Engineer: A glutamine on a helix, with methionine and valines nearby, marks this site on a glutaredoxin-related protein from candidate-phyla bacteria.

The target is: MMRVIIYTTPTCRSCGVAKQFLAERGVGFTEYDISKDQKKMVELVSRTGRASVPIIEIDGDFIVGFDKHRLAKKLGLL

The starting nanobody, numbered sequentially, is: QVQLVESGGGVVQPGRSLRLSCAASGSTSRIKLMGWYRQAPGKQRELVASIDVGTGSTNYADSVKGRFTISRDNSKNTMYLQMNSLKPEDTAVYYCYALVLSSPDPFSSDAYLYWGQGTQVTVSS

The predicted pose of the binder on its target:
């Protein structure tokens, strides 16, 4: 079972689209609201070079932004 | 663009205090977070403290809680780190950072991270 984490903020519109994409395809995920966790926000920038949400972590690999094709491919849905 | 300039570093004995400053200039109206990282010789850079510019909410690494205090003076666009009860383990280059939102749009997800040049803090007898 792949571990899927999505990093979001409450105001991120594309984060909602990403969550919907995962939910419609039955993919379980943990959501992490980085607006409530300053340490995690800075940690993500340190690891990825980006602070733009959504950031989707799949088994330790990071996808910055919502890229439908890249995400589907990584999850084995294509 | 945001420019950050640190000051206040130096060499002090264990148990003493230092106060670091970080002055921000440029396009500062969209700064969301400011804070400090440090990097000791042979170690990875670690978060020390951060402050949310809008709410004033602070966060600290466990290793500095109760000893370090982050604060900000809105009128001067300057952030401070008060470092009390300094230990040799606090020896590092201290970098200030600013996380800046790319847009005032509440639906924007873009943010950028800016760094200062670093200031050396050395705690030794």
């Amino acid at each position: 079972m792949m571990r899927v984490i999505i990093y979001t903020t409450p105001t991120c519109r594309s984060c909602g689209v990403a969550k919907q994409f995962l939910a419609e395809r039955g993919v379980g995920f943990t959501e992490y609201d980085i607006s409530k966790d300053q340490k995690k926000m800075v940690e993500l920038v340190s690891r990825t070079g980006r602070a733009s949400v959504p950031i989707i972590e799949i088994d330790g690999d990071f996808i910055v932004g919502f890229d439908k094709h890249r995400l589907a491919k990584k999850l084995g849905l294509l | 663009q945001v420019q950050l300039v640190e000051s206040g570093g130096g060499v002090v004995q264990p148990g003493r205090s230092l106060r670091l400053s970080c002055a921000a200039s440029g396009s500062t109206s969209r700064i969301k977070l400011m804070g400090w990282y440090r990097q000791a010789p042979g170690k990875q850079r670690e978060l020390v403290a951060s402050i949310d510019v809008g709410t004033g909410s602070t966060n600290y690494a466990d290793s500095v809680k109760g000893r370090f205090t982050i604060s900000r003076d809105n009128s001067k666009n300057t952030m401070y780190l008060q470092m009390n009860s300094l230990k040799p383990e606090d020896t590092a280059v201290y970098y200030c950072y600013a996380l800046v939102l790319s847009s005032p749009d509440p639906f924007s997800s873009d943010a950028y991270l800016y760094w200062g040049q670093g200031t050396q803090v050395t705690v030794s007898s």

Analyst: Every structure and binding effect here is computed, not measured. All swaps are in the binder, and each variant is compared with the incumbent, the best design so far.

Engineer: In CDR3, Leu99 rests against target Met41 and Ala111 grazes target Ala51. Would Leu99→Ile/Ala111→Arg make the binder better?

Analyst: Probably not; it looks worse. No reliable pose emerges, so neither the branching nor the charge can be singled out.

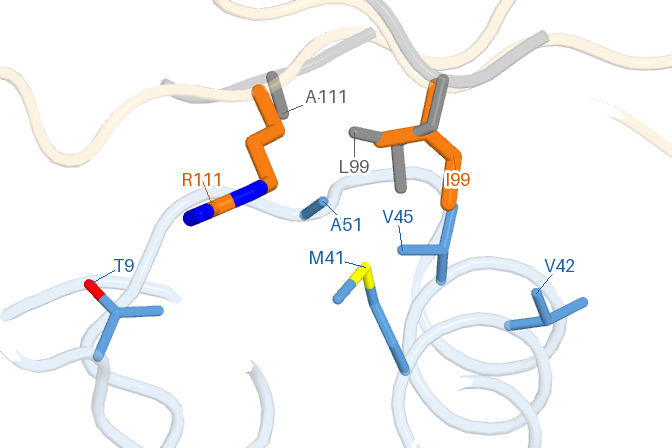
Leu99→Ile/Ala111→Arg, with old side chains gray, new ones orange, and target residues, including Met41 and Ala51, blue. In every panel, a dashed line is a polar contact in that particular model; a bond that most other predictions lack is treated as absent in the text.

Engineer: CDR2's Ile51 brushes target Gln38. What's the verdict on Ile51→His/Leu99→Phe, which also replaces the leucine against target Met41?

Analyst: Unfavorable: weaker predicted binding. The placement is uncertain, though a ring may fit poorly in the leucine's space.

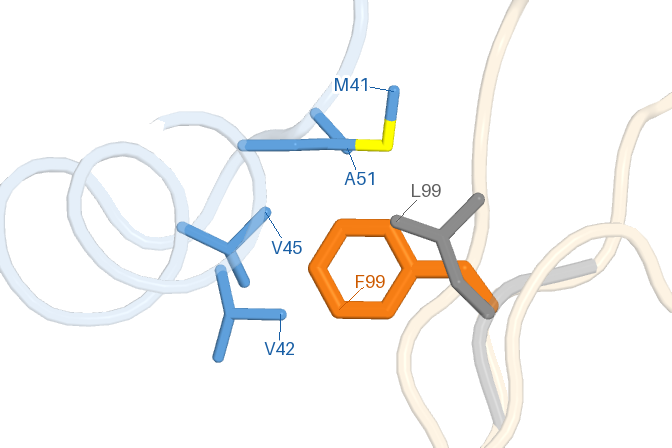
Leu99→Phe, overlaid on the earlier pose, with target Met41, Val42 and Val45.

Engineer: CDR1's Leu33 lies against target Gln38 and Met41, while Ala111 skims target Ala51. Does Leu33→Ser/Ala111→Tyr bind more strongly than the incumbent?

Analyst: No, modelled binding weakens. Without a trustworthy pose, lost hydrophobic contact is only a guess.

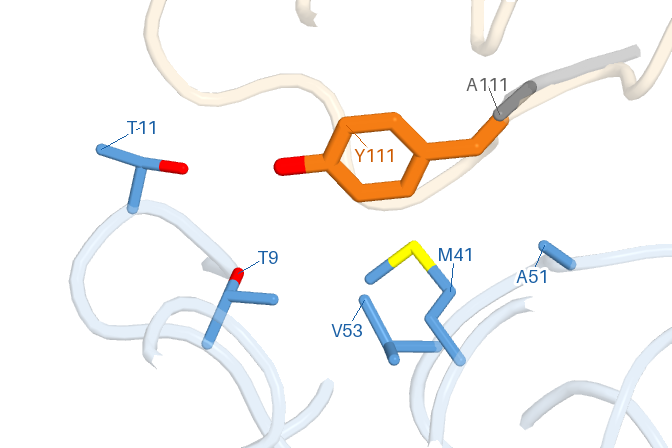
Ala111→Tyr with target Met41, Ala51 and Val53.

Engineer: CDR3's Pro106 and Phe107 make no lasting contact with the target. Does Pro106→Ile/Phe107→Gln leave binding intact?

Analyst: Yes, and predicted binding improves greatly. Ile106 settles against target Met41 and Ala51, and Gln107 hydrogen-bonds to target Thr9. Removing proline may let the loop reach that nonpolar surface, but the credit belongs to the pair. Both swaps carry forward.

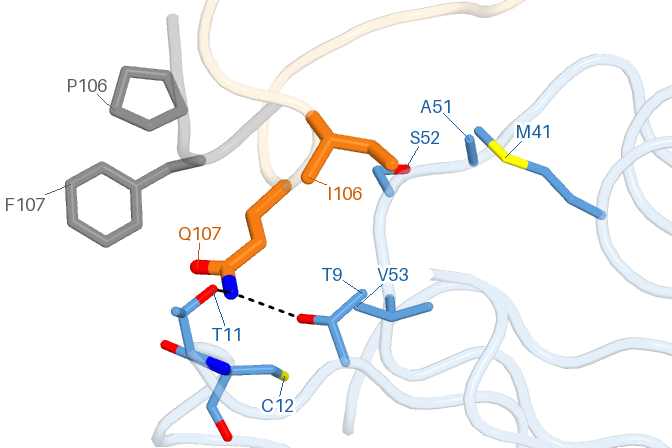
Pro106→Ile/Phe107→Gln, with the old binder overlaid on the new pose, beside target Thr9, Met41 and Ala51.

Engineer: CDR2's Ser57 hydrogen-bonds through its backbone to target Gln38, and CDR3's Ser109 grazes target Ala51 and Ser52. Should we expect improvement from Ser57→Gly/Ser109→Arg?

Analyst: No, expect a decline. Gly57 keeps the bond, but Arg109 only skims the target loop from Gly49 to Ser52, and Ile106 loses target Ala51. The long arginine may unsettle CDR3, or glycine may loosen CDR2.

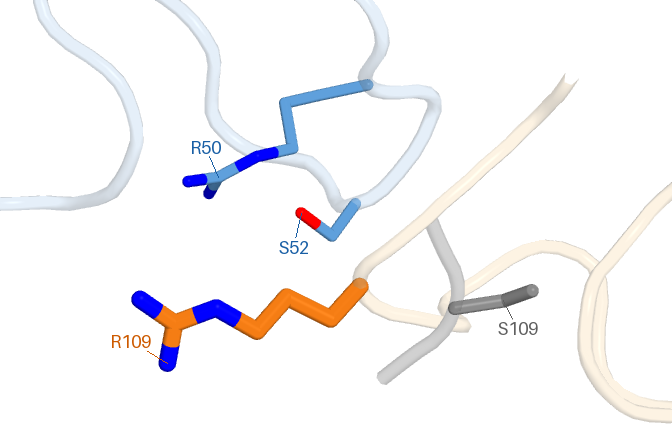
Ser109→Arg with target Arg50 and Ser52.

Engineer: Leu33 covers target Gln38 and Met41, and CDR2's Thr58 just reaches that glutamine. Characterise the effect of Leu33→Thr/Thr58→Tyr.

Analyst: Unfavorable: predicted binding suffers badly, with no dependable pose. Threonine may be too short and polar to replace leucine, though the tyrosine could also contribute.

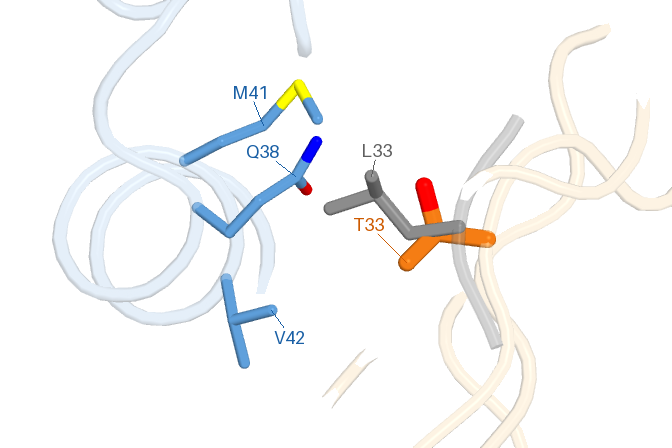
Leu33→Thr with target Gln38, Met41 and Val42.

Engineer: CDR2's Gly54 has no stable contact, while Gln107 bonds to target Thr9. Would Gly54→Arg/Gln107→Leu make the binder better?

Analyst: Probably not; it looks worse. Arg54 finds no partner, and Leu107 only brushes target Thr9 and Thr11. Leucine's side chain cannot hydrogen-bond, which plausibly matters beside these hydroxyl groups.

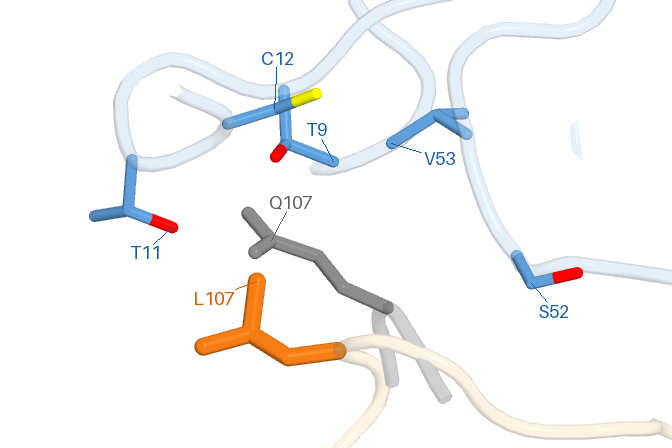
Gln107→Leu with target Thr9, Thr11 and Ser52.

Engineer: CDR2's Ser50 touches and hydrogen-bonds to target Gln38, and CDR3's Tyr97 leans on target Val42. What's the verdict on Ser50→Tyr/Tyr97→Ser?

Analyst: Unfavorable: much weaker predicted binding. The pose shifts, Tyr50 meets target Val42 instead, and Ser97 loses touch. Binder Tyr37 moves from target Val42 to Ser46, while binder Lys32 and Leu33 lose target Met41. Tyrosine may be too large to sit beside the glutamine.

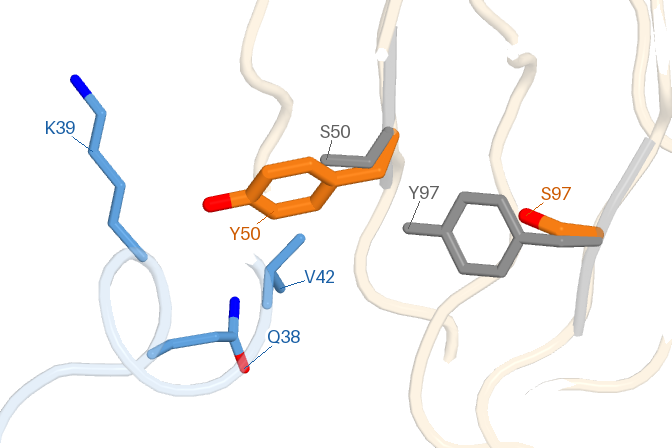
Ser50→Tyr/Tyr97→Ser, with the old binder overlaid on the new pose, beside target Gln38, Lys39 and Val42.

Engineer: CDR3's Leu113 nestles among target Val42, Val45 and Ser46. Does Leu113→Phe strengthen binding over the incumbent?

Analyst: No, computed binding weakens sharply, and no convincing pose remains. This lone swap preserves hydrophobicity, so size or shape is the likely problem.

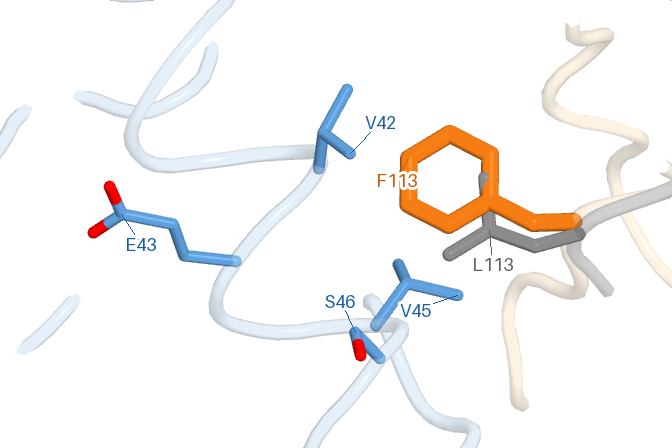
Leu113→Phe, overlaid on the earlier pose, with target Val42, Val45 and Ser46.

Engineer: Ser57 holds target Gln38 through its own backbone. Does Ser57→Leu leave binding intact?

Analyst: Yes, with a large predicted gain. The backbone bond survives, Leu57 lies against target Lys36, and binder Asn59 gains a hydrogen bond to that lysine's backbone. Leucine probably suits the lysine's hydrocarbon stem. This swap joins the incumbent.

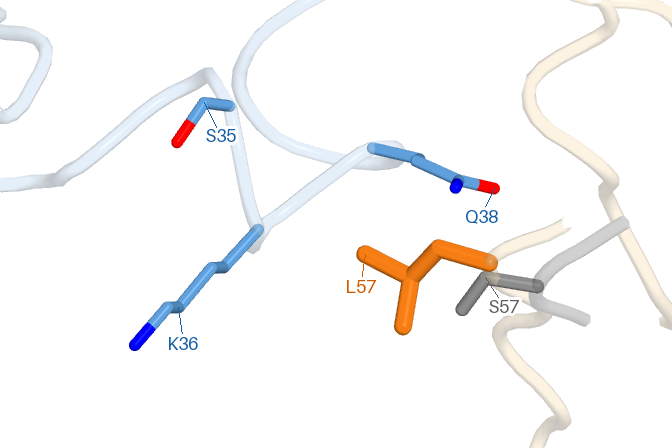
Ser57→Leu with target Ser35, Lys36 and Gln38.

Engineer: Ile51's backbone now bonds to target Gln38. Ala111 contacts target Val45 and bonds backbone to backbone with target Gly49. Should we expect Ile51→Phe/Ala111→Gly to help?

Analyst: No, expect a decline. Both bonds persist, and Ser109 adds one to target Ala51, but Gly111 no longer reaches the valine. Losing alanine's methyl may cost both packing and loop stiffness, although phenylalanine could share the blame.

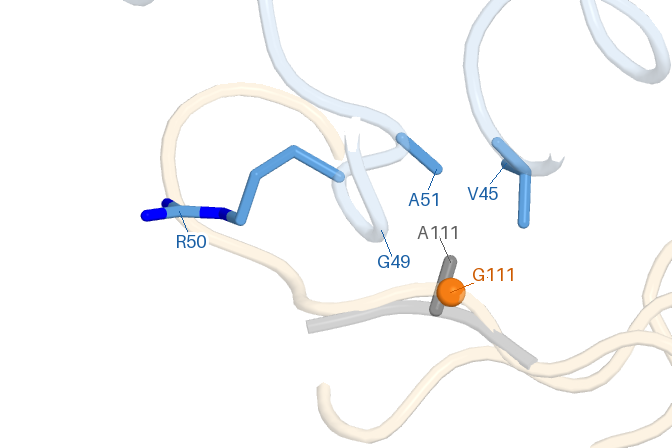
Ala111→Gly with target Val45, Gly49 and Arg50.

Engineer: Leu33 still sits against target Gln38 and Met41. Characterise Leu33→Ile.

Analyst: Unfavorable: modelled binding suffers greatly. Ile33 touches the same residues, yet Asn59 loses its bond to target Lys36. Branching nearer the backbone may disturb the surrounding fit, even with the same size and hydrophobicity.

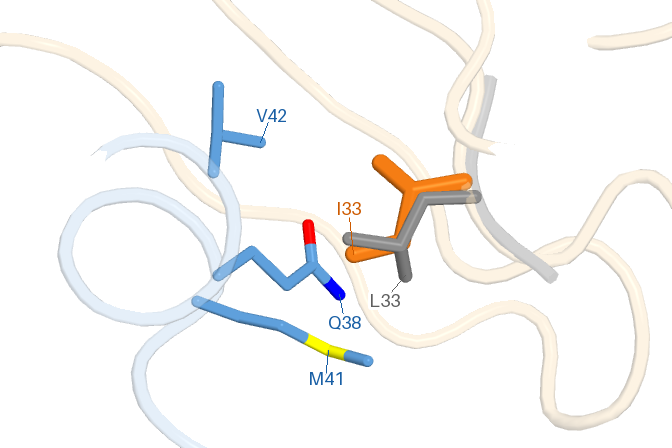
Leu33→Ile with target Gln38, Met41 and Val42.

Engineer: CDR3's Tyr112 grazes target Val45, and Leu113 meets target Val42, Val45 and Ser46. Would Tyr112→His/Leu113→Tyr make the binder better?

Analyst: Probably not; it looks far worse, and its placement is unresolved. That fits a poor tolerance for rings at binder position 113, though histidine's part is unknown.

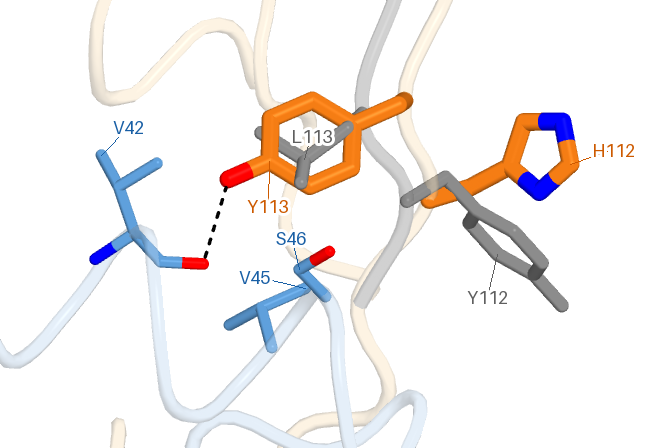
Tyr112→His/Leu113→Tyr with target Val42, Val45 and Ser46.

Engineer: What's the verdict on Ile51→Leu, given that residue's backbone bond to target Gln38?

Analyst: Indifferent: no real predicted change. Leu51 keeps the bond, presumably because it needs only the main chain. The incumbent retains Ile51.

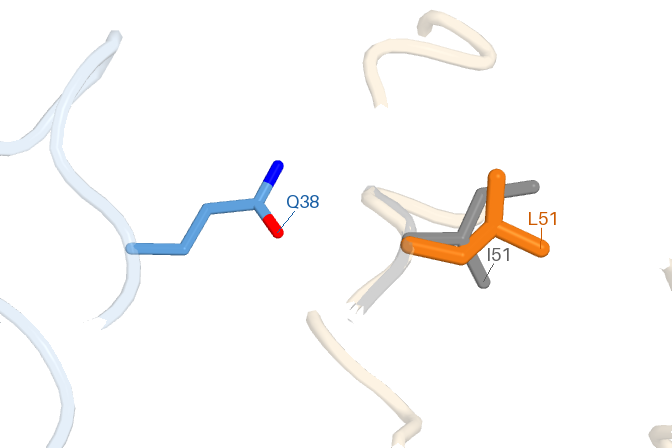
Ile51→Leu with target Gln38.

Engineer: Leu99 now spans target Met41, Val42 and Val45, while Gln107 lightly touches target Cys12 and Ser52. Does Leu99→Trp/Gln107→Tyr bring stronger binding?

Analyst: No, predicted binding falls steeply. There is no credible pose to inspect, but tryptophan could crowd the helix face.

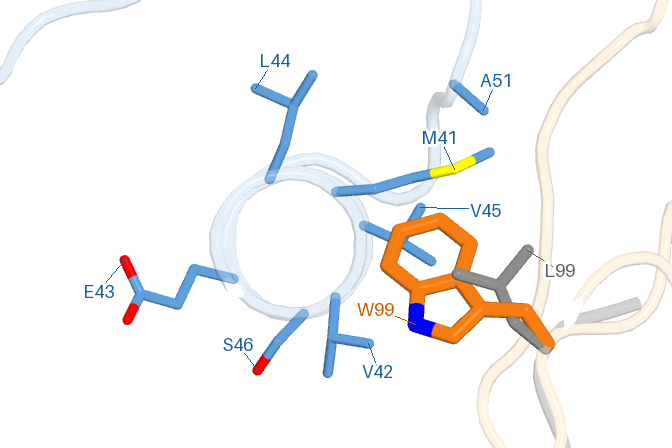
Leu99→Trp, overlaid on the earlier pose, with target Met41, Val42 and Val45.

Engineer: CDR2's Asp52 has only glancing contact with target Gln38, as Tyr112 does with target Val45. Does Asp52→Val/Tyr112→Met leave binding intact?

Analyst: No, it severely impairs modelled binding and leaves the pose in doubt. Such faint contacts don't explain the loss; these residues might support the binder's own loops.

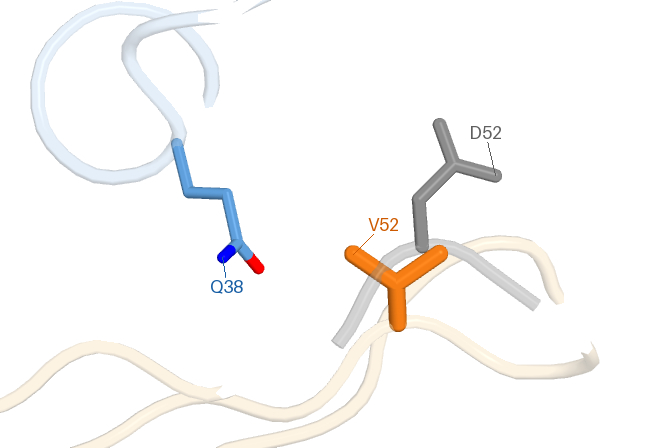
Asp52→Val with target Gln38.

Engineer: Leu33 and Leu99 together cover target Gln38, Met41, Val42 and Val45. If we introduce Leu33→Phe/Leu99→Tyr, should we expect improvement?

Analyst: No, expect a steep decline. No clear binding arrangement appears. Two rigid rings may be too much around the methionine that both leucines contact.

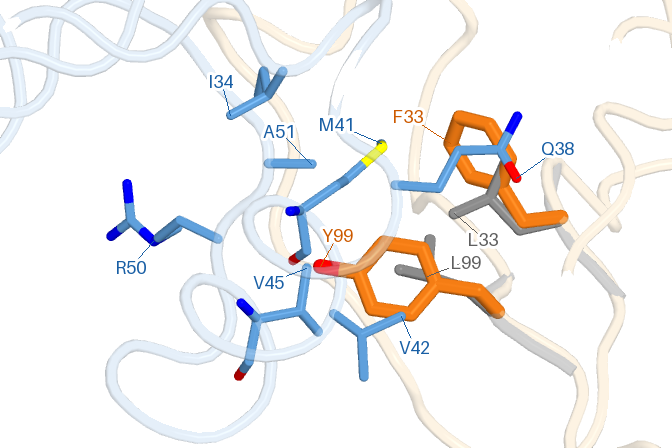
Leu33→Phe/Leu99→Tyr, overlaid on the earlier pose, with target Gln38, Met41, Val42 and Val45.

Engineer: CDR1's Arg30 has no consistent target partner, and Tyr97 rests on target Val42. Characterise Arg30→Tyr/Tyr97→Gln.

Analyst: Favorable: predicted binding improves, and both swaps are kept. Tyr30 remains unengaged and Gln97 merely grazes the valine. Gln107's backbone gains a bond to target Arg50, while binder Tyr37 and Leu57 lose their packing against target Val42 and Lys36, respectively. CDR3 may settle better, but these mixed changes don't clearly explain the gain.

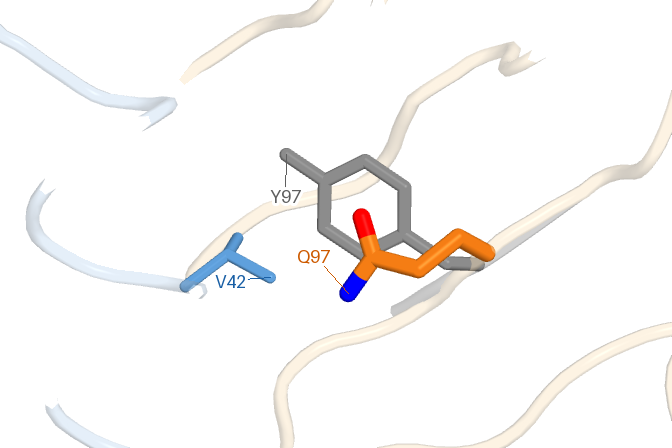
Tyr97→Gln with target Val42.

Engineer: Which design comes out best overall?

Analyst: The one carrying Arg30→Tyr/Ser57→Leu/Tyr97→Gln/Pro106→Ile/Phe107→Gln. It is predicted to bind far better than the start, with a confidently modelled interface.

Its sequence is: QVQLVESGGGVVQPGRSLRLSCAASGSTSYIKLMGWYRQAPGKQRELVASIDVGTGLTNYADSVKGRFTISRDNSKNTMYLQMNSLKPEDTAVYYCQALVLSSPDIQSSDAYLYWGQGTQVTVSS

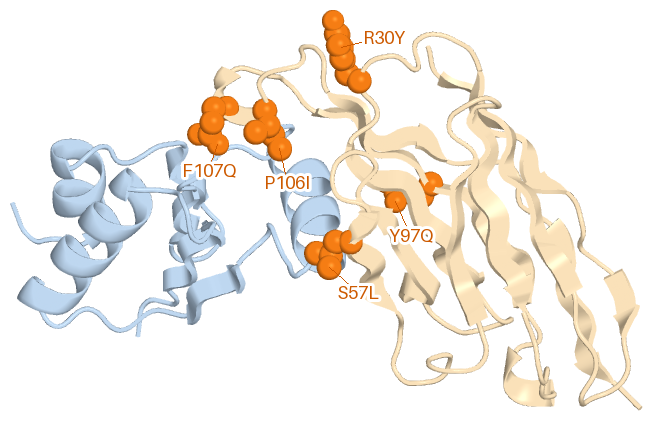
The whole final complex, with the target pale blue, the binder pale orange, and side chains changed from the start as orange spheres.

Engineer: What does this target want from a binder?

Analyst: The predictions favor leucines at binder positions 33, 99 and 113, covering the target helix along Gln38, Met41, Val42, Val45 and Ser46. Around target Gln38, they favor hydrogen bonds from a small Ser50, from Asn59 and from the backbone of position 57, where leucine beats serine.

Along the target's Gly49 to Val53 loop, they favor nonpolar Ile106 paired with polar Gln107, backbone bonds from Ser109 and Ala111, and that alanine's methyl against target Val45.

They disfavor isoleucine at binder position 33 and phenylalanine at 113, each costly alone. Paired swaps suggest also avoiding rings at 33, 50 and 99, small polar residues at 33, and glycine or bulky side chains at 111. On this helix, a hydrophobic side chain apparently needs the matching shape as well.